The target is the CRISPR type III-B/RAMP module-associated protein Cmr5 from Cyanophyceae, and the binder is a nanobody. Residues are numbered sequentially along each chain shown, not by an antibody scheme.

Target, Cmr5: MLKLDTRYFSQFAYTGLEEVKKTVDEENYKKATSIVQGLPSYISTWGLHRLCGDGIKYAQTKSENTKYKGQVYQEFLKTLQSLSKVDFNDQCPQTLIKMDLTIYTGLNRLAIELAREWSFWAPAILGEAEET

Starting nanobody: QVQLQESGGGLVQPGGSLRLSCAASGSIFGVNLVGWYRQAPGKQREPVAISKSPDITFYAEPVKGRFTISRDNAQNKVYLQMNSLKPEDTAVYYCWLMFRGTTRGSWGQGTQVTVSS

Structure prediction before any mutation:
Amino acid sequence: MLKLDTRYFSQFAYTGLEEVKKTVDEENYKKATSIVQGLPSYISTWGLHRLCGDGIKYAQTKSENTKYKGQVYQEFLKTLQSLSKVDFNDQCPQTLIKMDLTIYTGLNRLAIELAREWSFWAPAILGEAEET
Amino acid sequence: QVQLQESGGGLVQPGGSLRLSCAASGSIFGVNLVGWYRQAPGKQREPVAISKSPDITFYAEPVKGRFTISRDNAQNKVYLQMNSLKPEDTAVYYCWLMFRGTTRGSWGQGTQVTVSS
């Protein structure tokens, strides 16, 4: 059973960001921090189904300059699956689109809180974001 | 702007211990994250220990069980207790603090730790 305990969020954020660090090339760590710090706003504006779609789009790109964005999005969704225990396919946006509305709404709220925790830890784990 | 100064580094034999201190020039009450990082010659700076609170603290795998981060808000200091030191722990150690509501932290000047027989 999932507990509303901020220590659980911190553990999942740390673990998930360590996976990002293993997956993303080191040259893109600070850019990945920027992407992570944008996640709370992204999810609150567009929702998880859009994040899932963009994750697939970027992960399938042949451009190495943008592939890391998909890697971040997909690792976030995997972390969300582990934290929430909600059954959805991070490689298929339709599983989020067709999800029961009450479950989907709750999952989006949980995802925003997870994204805030990822944003909090990302500078320590991936390095401070690049100035724009 | 808080200024940070590390101390307690030096030369130590393998198996030995050192305690690093990081003194802040002002209050660390609003600090969200504290951390210790290290940079060995020819390598990038890497996290060693990062902490939100005593209950929410993470260590790099090579130092788990050997190093302990702590902080004293009343004295505006952060500590790193390093036990069972190994030659691969040789590096310049930096403290790092990140205040609530900021996107960049404050770095110390660094203190050299050398573990050699």
């Amino acid at each position: 059973m999932l507990k509303l305990d901020t220590r659980y969020f911190s553990q999942f954020a740390y673990t998930g960001l360590e996976e990002v660090k293993k997956t993303v090339d080191e040259e893109n760590y600070k850019k990945a921090t920027s992407i992570v710090q944008g996640l709370p706003s992204y999810i609150s504006t567009w929702g998880l189904h859009r994040l899932c779609g963009d994750g697939i789009k970027y992960a399938q790109t042949k451009s190495e300059n943008t592939k890391y964005k998909g890697q971040v999005y997909q690792e976030f969704l995997k972390t969300l699956q582990s934290l929430s225990k909600v059954d959805f396919n991070d490689q298929c946006p339709q599983t989020l689109i067709k999800m029961d509305l009450t479950i989907y709404t709750g999952l989006n709220r949980l995802a925003i809180e997870l994204a805030r925790e990822w944003s909090f830890w990302a500078p320590a784990i991936l390095g401070e974001a690049e100035e724009t | 702007q808080v200024q940070l100064q590390e101390s307690g580094g030096g030369l130590v034999q393998p198996g030995g211990s050192l305690r690093l201190s990081c003194a802040a020039s002002g209050s660390i009450f609003g600090v969200n994250l504290v951390g210790w990082y290290r940079q060995a010659p020819g390598k990038q700076r890497e996290p060693v220990a990062i902490s939100k609170s005593p209950d929410i603290t993470f260590y790099a795998e090579p130092v788990k069980g050997r190093f302990t981060i702590s902080r004293d808000n009343a004295q505006n200091k952060v500590y790193l207790q390093m036990n069972s030191l190994k030659p691969e722990d040789t590096a310049v150690y930096y403290c790092w603090l990140m205040f609530r509501g900021t996107t960049r932290g404050s770095w110390g000047q660094g203190t050299q730790v050398t573990v050699s027989s």

Every structure and every binding effect described here is computed, not measured, and would need an experiment to confirm it.

Q: Could you give me your best estimate of whether Tyr59→Val strengthens, weakens or preserves binding to the target?

A: It weakens binding, by this estimate, and by a wide margin. Tyr59 is in CDR2 of the nanobody, where it makes only marginal contact with the target's Tyr14. With Val59 in its place, the model no longer settles on a trustworthy arrangement of the two proteins, so there are no new contacts to read. So slight a contact does not explain so large a predicted loss. One possibility is that the tyrosine ring matters more for supporting the nanobody's own loop than for touching Cmr5. The mutation is dropped, and the starting nanobody remains the working design.

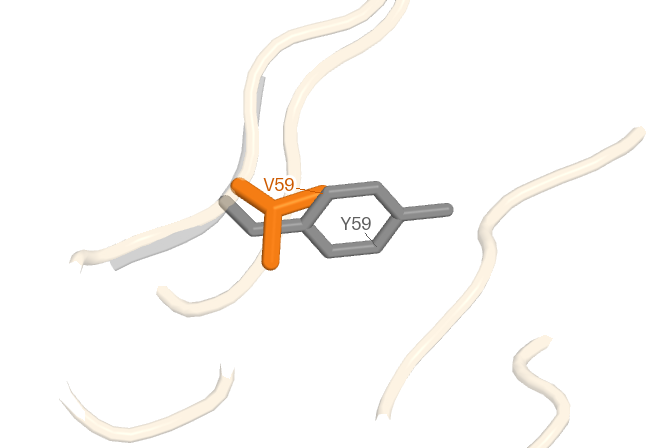
Close-up of Tyr59→Val, with the old side chain in gray and the new one in orange; target residues would be blue, but none is close enough to be drawn. Only one of the repeated predictions is pictured each time, with dashes for its possible hydrogen bonds; the text goes by what most predictions agree on, which may be fewer bonds.

Q: Is the Leu33→Gln variant a poorer binder of the target than the working design?

A: Yes, it is predicted to be a much poorer binder. Leu33 belongs to CDR1 and rests against two aromatic residues on a target helix, Phe120 and Trp121. Once it becomes glutamine, the predicted complex loses its definition and no dependable contacts remain. The likely reason is polarity: leucine is at home against aromatic rings, whereas glutamine brings a polar amide into a greasy setting. The working design keeps Leu33.

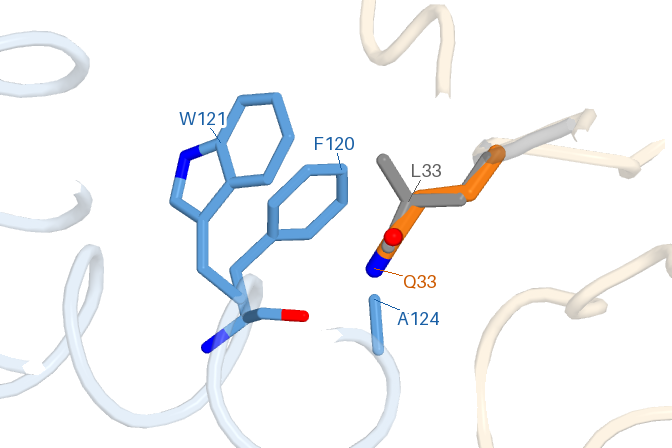
Close-up of Leu33→Gln, laid onto the earlier design's pose, with the target's Phe120, Trp121 and Ala124.

Q: Should Tyr59→Ile go into the affinity-maturation round?

A: No; it seems to undermine binding, and the predicted drop is large. This is the same CDR2 position as in the first variant, now with a slightly bigger aliphatic side chain. The result is much the same: the light touch on the target's Tyr14 gives way to a complex the model cannot place with confidence. Valine and isoleucine both lack tyrosine's aromatic ring and hydroxyl, so one or both of those features probably matter here, though the contacts with Cmr5 do not show how. Tyr59 stays.

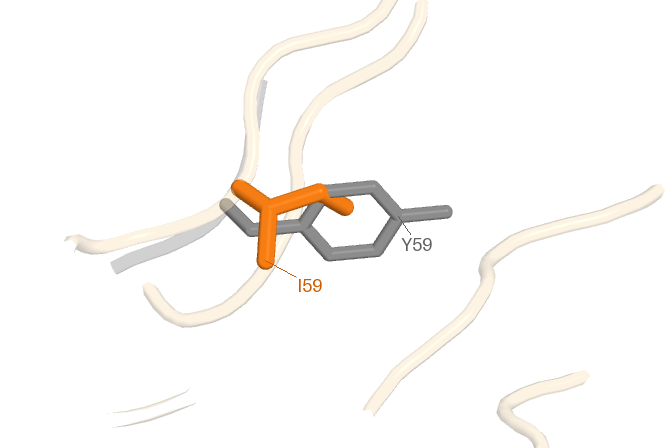
Close-up of Tyr59→Ile, with no target residue close enough to be drawn.

Q: Can you tell me whether Ile56→Pro improves or worsens binding to the target?

A: It worsens it, according to the prediction, though less drastically than the variants so far. Ile56 is a CDR2 residue that packs against Arg7 and Trp121, which lie on two different helical stretches of the target. With proline there, the model gives no reliable pose, so the fate of those contacts is unknown. Proline is smaller than isoleucine and also stiffens the backbone, and either change could disturb a snug fit. The working design is still the starting nanobody.

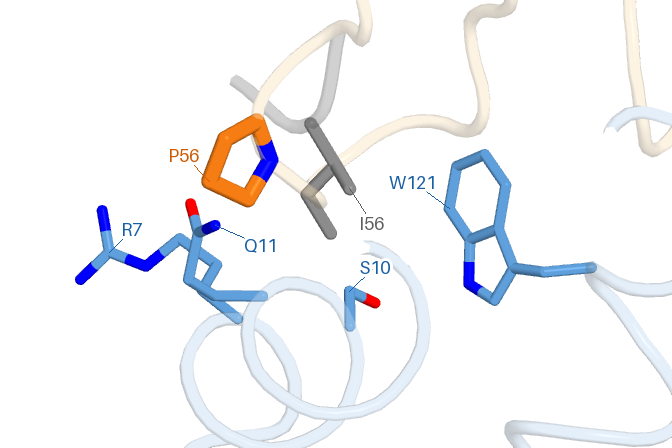
Close-up of Ile56→Pro, laid onto the earlier design's pose, with the target's Arg7, Ser10, Gln11 and Trp121.

Q: Does the Thr102→Arg variant outperform the working design at binding?

A: Yes, it is predicted to outperform it. The contacts do not say why. Position 102 is in CDR3, and neither the original threonine nor the new arginine holds a steady contact with the target. A long-range attraction between the added positive charge and the target's glutamates is conceivable, but that is a guess. The mutation is carried forward all the same, so the working design now has Arg102.

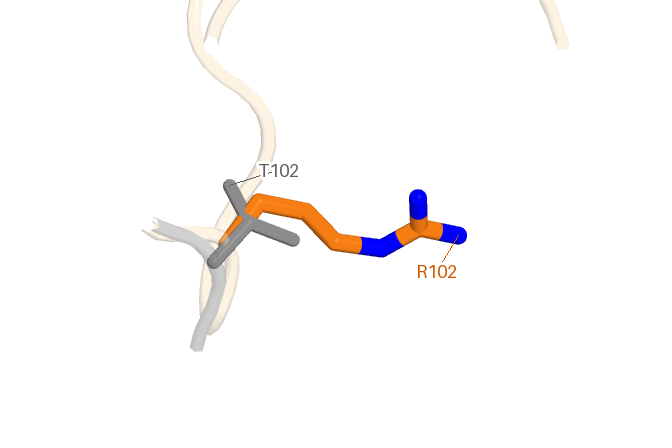
Close-up of Thr102→Arg, with no target residue close enough to be drawn.

Q: Would Ile56→Val be a gain or a loss for binding to the target?

A: A loss, in the model's view, of moderate size. This is a gentle change, since valine is isoleucine minus one methylene group, and Val56 still packs against the target's Arg7 and Trp121. Elsewhere, the nanobody's Arg104 no longer forms its hydrogen bond to the backbone of Ala129. The smaller side chain probably fills the space beside Trp121 less well, though the link to the change at Arg104 is unclear. Ile56 is kept.

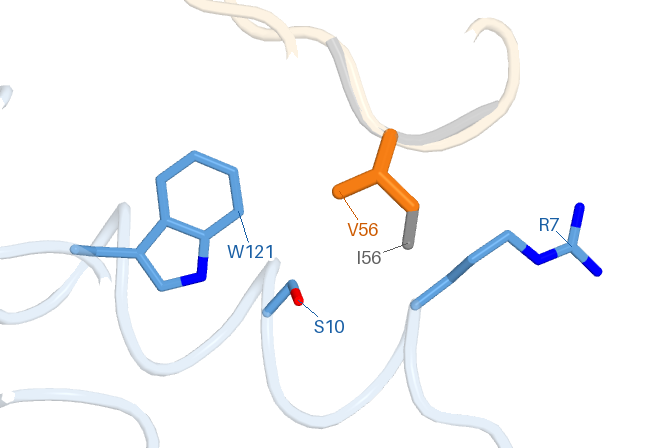
Close-up of Ile56→Val, with the target's Arg7, Ser10 and Trp121.

Q: Could you give me your best estimate of whether Met98→Arg strengthens, weakens or preserves binding to the target?

A: It strengthens binding, by this estimate. Met98, in CDR3, packs on the target's Pro123. Arg98 gives up that greasy contact and instead uses its side chain to hydrogen-bond to the backbone of Phe120. The nanobody's Trp96 also loses its packing on Pro123, so the change is a trade, not a pure addition. The prediction suggests that the new polar contact is worth more than the packing it replaces. Arg98 joins Arg102 in the working design.

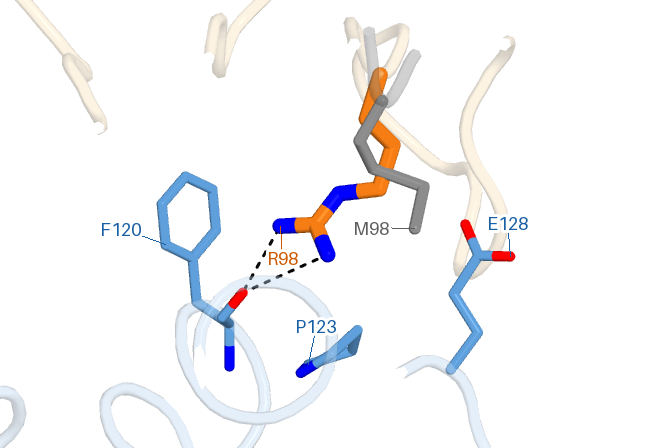
Close-up of Met98→Arg, with the target's Phe120, Pro123 and Glu128.

Q: Is the Arg104→His variant a poorer binder of the target than the working design?

A: Yes, a far poorer binder, as predicted. Arg104 is a CDR3 residue with several roles: it packs on Glu128 in a target loop, forms a salt bridge with it, and hydrogen-bonds to the backbone of neighboring Ala129. His104 still packs on Glu128 and hydrogen-bonds to it, but the salt bridge and the link to Ala129 are gone. Histidine is mostly uncharged at neutral pH, so the likely cost is a weaker attraction to an acidic partner. Arg104 remains.

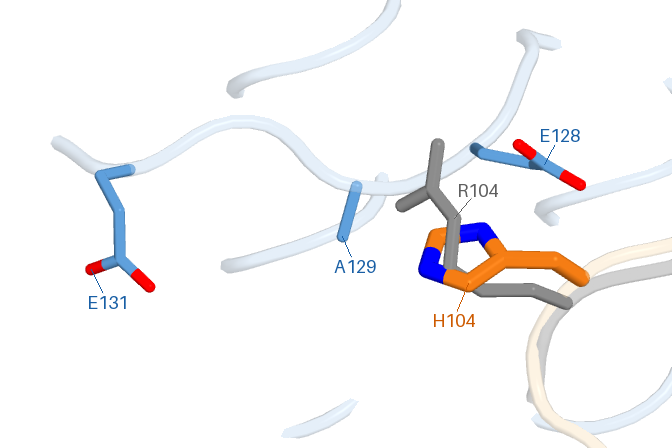
Close-up of Arg104→His, with the target's Glu128, Ala129 and Glu131.

Q: Should Arg98→Thr go into the affinity-maturation round?

A: No; it seems to undermine binding severely. This variant revisits the CDR3 position that changed from methionine to arginine. Arg98 reaches the backbone of the target's Phe120 with a hydrogen bond, while Thr98 leaves the model without a confident complex. Threonine is polar too, so polarity alone does not seem to be enough. Its side chain is much shorter than that of either arginine or methionine, and it probably cannot reach the target in the same way. The working design holds on to Arg98.

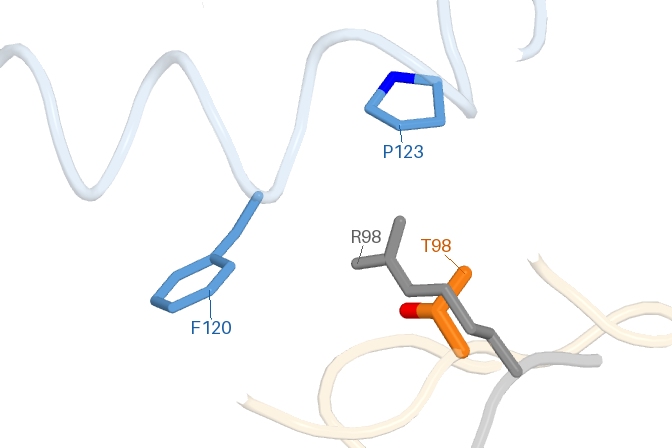
Close-up of Arg98→Thr, with the target's Phe120 and Pro123.

Q: Can you tell me whether Gly105→Asp improves or worsens binding to the target?

A: It worsens it, with a large predicted drop. Gly105 is in CDR3, and its own backbone hydrogen-bonds to the target's Glu128. With aspartate there, no dependable pose emerges. Glycine has no side chain, so any replacement adds bulk where the loop's backbone meets the target, and crowding is a reasonable suspect. Aspartate also puts a negative charge near a glutamate, which is unlikely to help. Gly105 is retained.

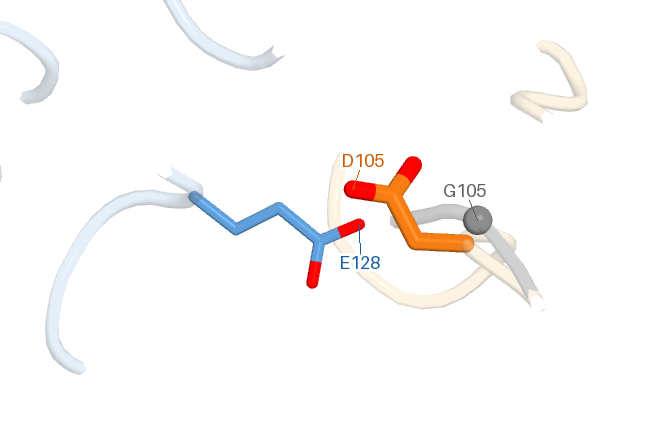
Close-up of Gly105→Asp, laid onto the earlier design's pose, with the target's Glu128.

Q: Does the Ile50→Trp variant outperform the working design at binding?

A: No, it is predicted to underperform by a wide margin. Ile50, in CDR2, packs on the target's Trp121 and Ala124. Tryptophan is greasy too, and might look like a natural partner for another aromatic residue, yet the model finds no confident way to dock this variant. Size is the probable problem: the large double ring may not fit in the space that isoleucine occupies. The working design keeps Ile50.

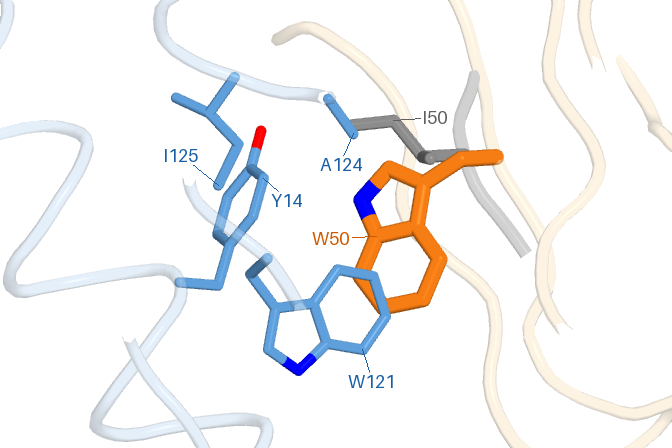
Close-up of Ile50→Trp, laid onto the earlier design's pose, with the target's Tyr14, Trp121, Ala124 and Ile125.

Q: Would Ile56→Tyr be a gain or a loss for binding to the target?

A: A loss, and a heavy one by prediction. Tyr56 does make contacts: it packs on the target's Arg7 and Ser10, and its side chain hydrogen-bonds to the backbone of Arg7. The nanobody's Lys52 even picks up a salt bridge with Glu117. What disappears is the packing of residue 56 on Trp121. Tyrosine is bulkier and more polar than isoleucine, so it probably suits that greasy spot less well, and the new polar contacts do not appear to compensate. Ile56 stays in place.

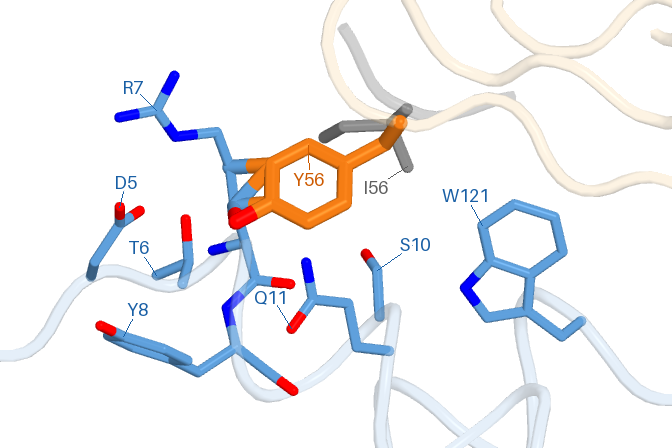
Close-up of Ile56→Tyr, with the target's Arg7, Ser10 and Trp121 among the residues drawn.

Q: Could you give me your best estimate of whether Gly105→Tyr strengthens, weakens or preserves binding to the target?

A: It weakens binding a great deal, by this estimate. The position is again the CDR3 glycine whose backbone hydrogen-bonds to the target's Glu128. A tyrosine here leaves the predicted complex without a confident pose, as aspartate did. Tyrosine carries no charge at neutral pH, so charge repulsion cannot be the whole story at this position. Added bulk is an explanation that fits both variants. The working design is unchanged.

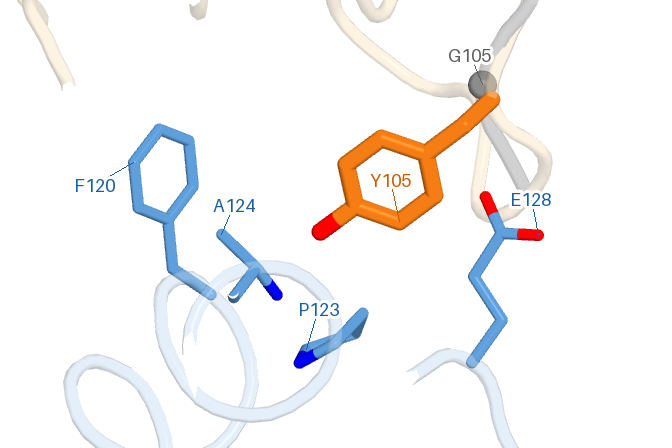
Close-up of Gly105→Tyr, laid onto the earlier design's pose, with the target's Phe120, Pro123, Ala124 and Glu128.

Q: Is the Ile50→Leu variant a poorer binder of the target than the working design?

A: No, it is predicted to be a better binder. Leucine and isoleucine are the same size and equally greasy, differing only in where the side chain branches. Leu50 packs on the same two target residues, Trp121 and Ala124. The visible difference is nearby, where the nanobody's Lys52 now forms a salt bridge with Glu117. The altered shape at position 50 may let the neighboring lysine settle better, but that is an inference. Leu50 is carried forward, alongside Arg98 and Arg102.

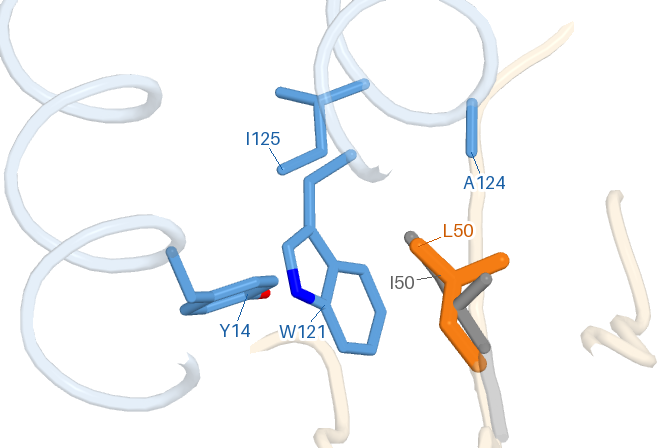
Close-up of Ile50→Leu, with the target's Tyr14, Trp121, Ala124 and Ile125.

Q: Should Arg104→Lys go into the affinity-maturation round?

A: Optional; predicted binding seems about the same. Lys104 still packs on the target's Glu128, but the salt bridge and the hydrogen bond to the backbone of Ala129 no longer appear. On contacts alone, a loss might be expected. Lysine does keep the full positive charge that histidine mostly lacks, so a general attraction to Glu128 may be enough to hold the level. With no predicted advantage, the mutation is not adopted, and Arg104 stays.

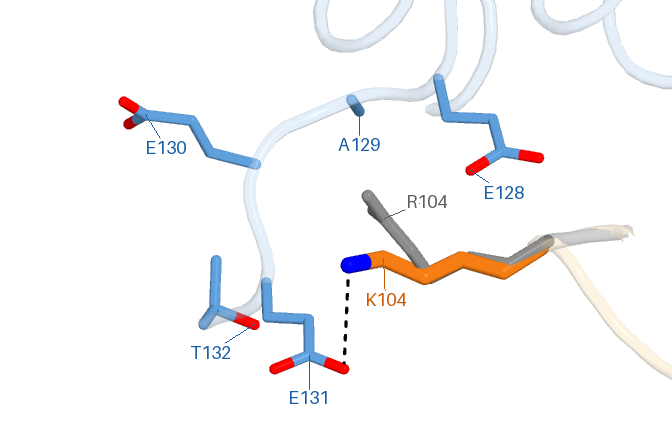
Close-up of Arg104→Lys, with the target's Glu128, Ala129 and Glu130 among the residues drawn.

Q: Can you tell me whether Gly105→Asn improves or worsens binding to the target?

A: It worsens it, and the predicted effect is large. Here the model does show contacts. Asn105 packs on the target's Glu128 and hydrogen-bonds to it through its side chain, and the nanobody's Arg98 gains packing on Phe120. In exchange, Trp96 loses its hydrogen bond to Glu128, and Arg104 loses both its packing on that residue and its salt bridge with it. The added side chain seems to crowd out the neighbors that were already using Glu128. Gly105 is kept once more.

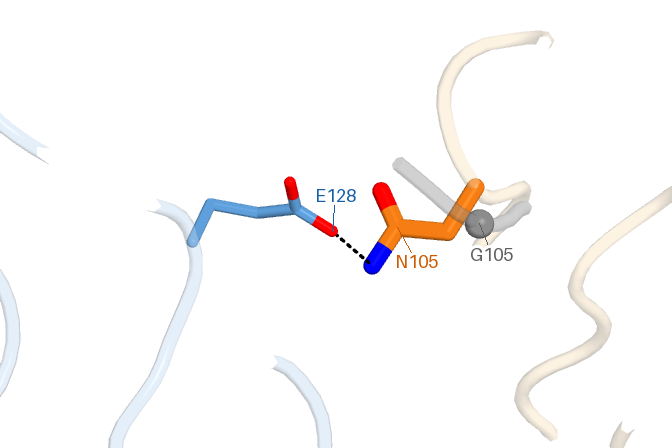
Close-up of Gly105→Asn, with the target's Glu128.

Q: Does the Phe58→Leu variant outperform the working design at binding?

A: No, it is predicted to underperform badly. Phe58, in CDR2, packs on four residues of the target's helices: Ser10, Gln11, Tyr14 and Trp121. Leu58 keeps only Tyr14 and Trp121. Elsewhere, the nanobody's Gln44 gains a hydrogen bond to Glu26, while Trp96 loses the one to Glu128. Leucine is greasy but smaller and has no aromatic ring, so it probably covers this surface less completely. Phe58 remains.

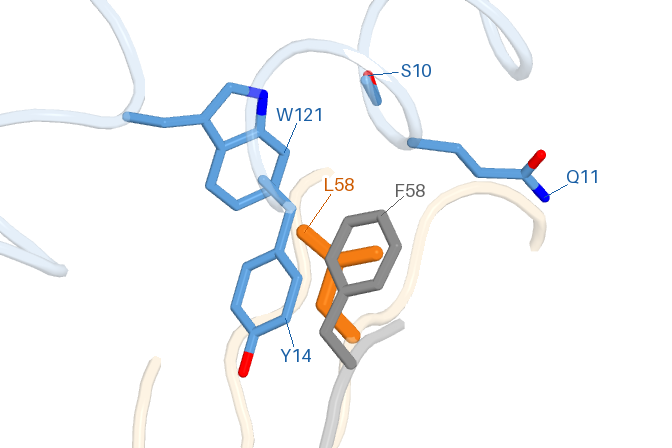
Close-up of Phe58→Leu, with the target's Ser10, Gln11, Tyr14 and Trp121.

The best design overall is therefore the one carrying Thr102→Arg + Met98→Arg + Ile50→Leu, and it is predicted to bind far better than the starting nanobody.

Final nanobody: QVQLQESGGGLVQPGGSLRLSCAASGSIFGVNLVGWYRQAPGKQREPVALSKSPDITFYAEPVKGRFTISRDNAQNKVYLQMNSLKPEDTAVYYCWLRFRGRTRGSWGQGTQVTVSS

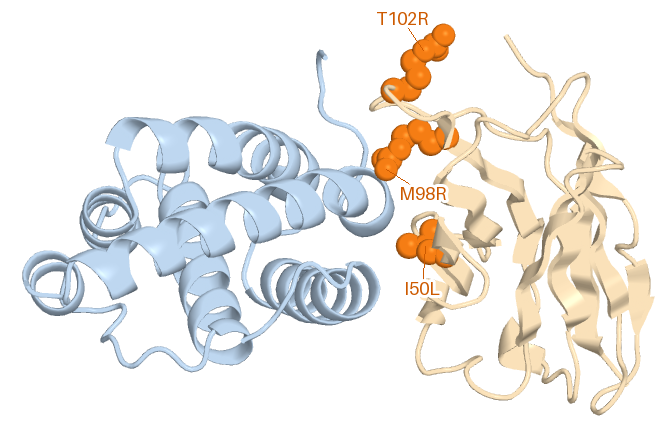
The whole final complex, with the target in pale blue, the nanobody in pale orange, and the side chains that differ from the start shown as orange spheres.

So what does this face of Cmr5 want from a binder? The predictions favor a greasy center with a charged edge. Around the target's Trp121, nanobody positions 33, 50, 56 and 58 each call for a hydrophobic side chain of a particular size. Leucine is preferred to glutamine at 33. At 50, leucine does better than isoleucine, and tryptophan fares badly. At 56, isoleucine beats valine, proline and tyrosine, so both trimming and enlarging look risky. At 58, the full phenylalanine ring is favored over leucine.

At the edge, the target's Glu128 rewards a positive charge at position 104, where arginine and lysine are predicted to be about equal and histidine much worse. Position 105 beside it should stay glycine, since aspartate, tyrosine and asparagine all bring large predicted losses. At 98, a long side chain that can reach the backbone of Phe120 is preferred: arginine looks better than methionine, and threonine is a poor choice.

Two preferences come without a clear explanation at the interface. Tyrosine is favored at 59 over valine or isoleucine, and arginine over threonine at 102, although neither position has more than marginal contact with the target. Lys52 and Trp96 also make contacts worth preserving, with Glu117 and Glu128 among their partners, but no mutation tests them here. In short, the predictions favor keeping the greasy residues closely matched in size, keeping a full positive charge facing Glu128, and avoiding any side chain at 105.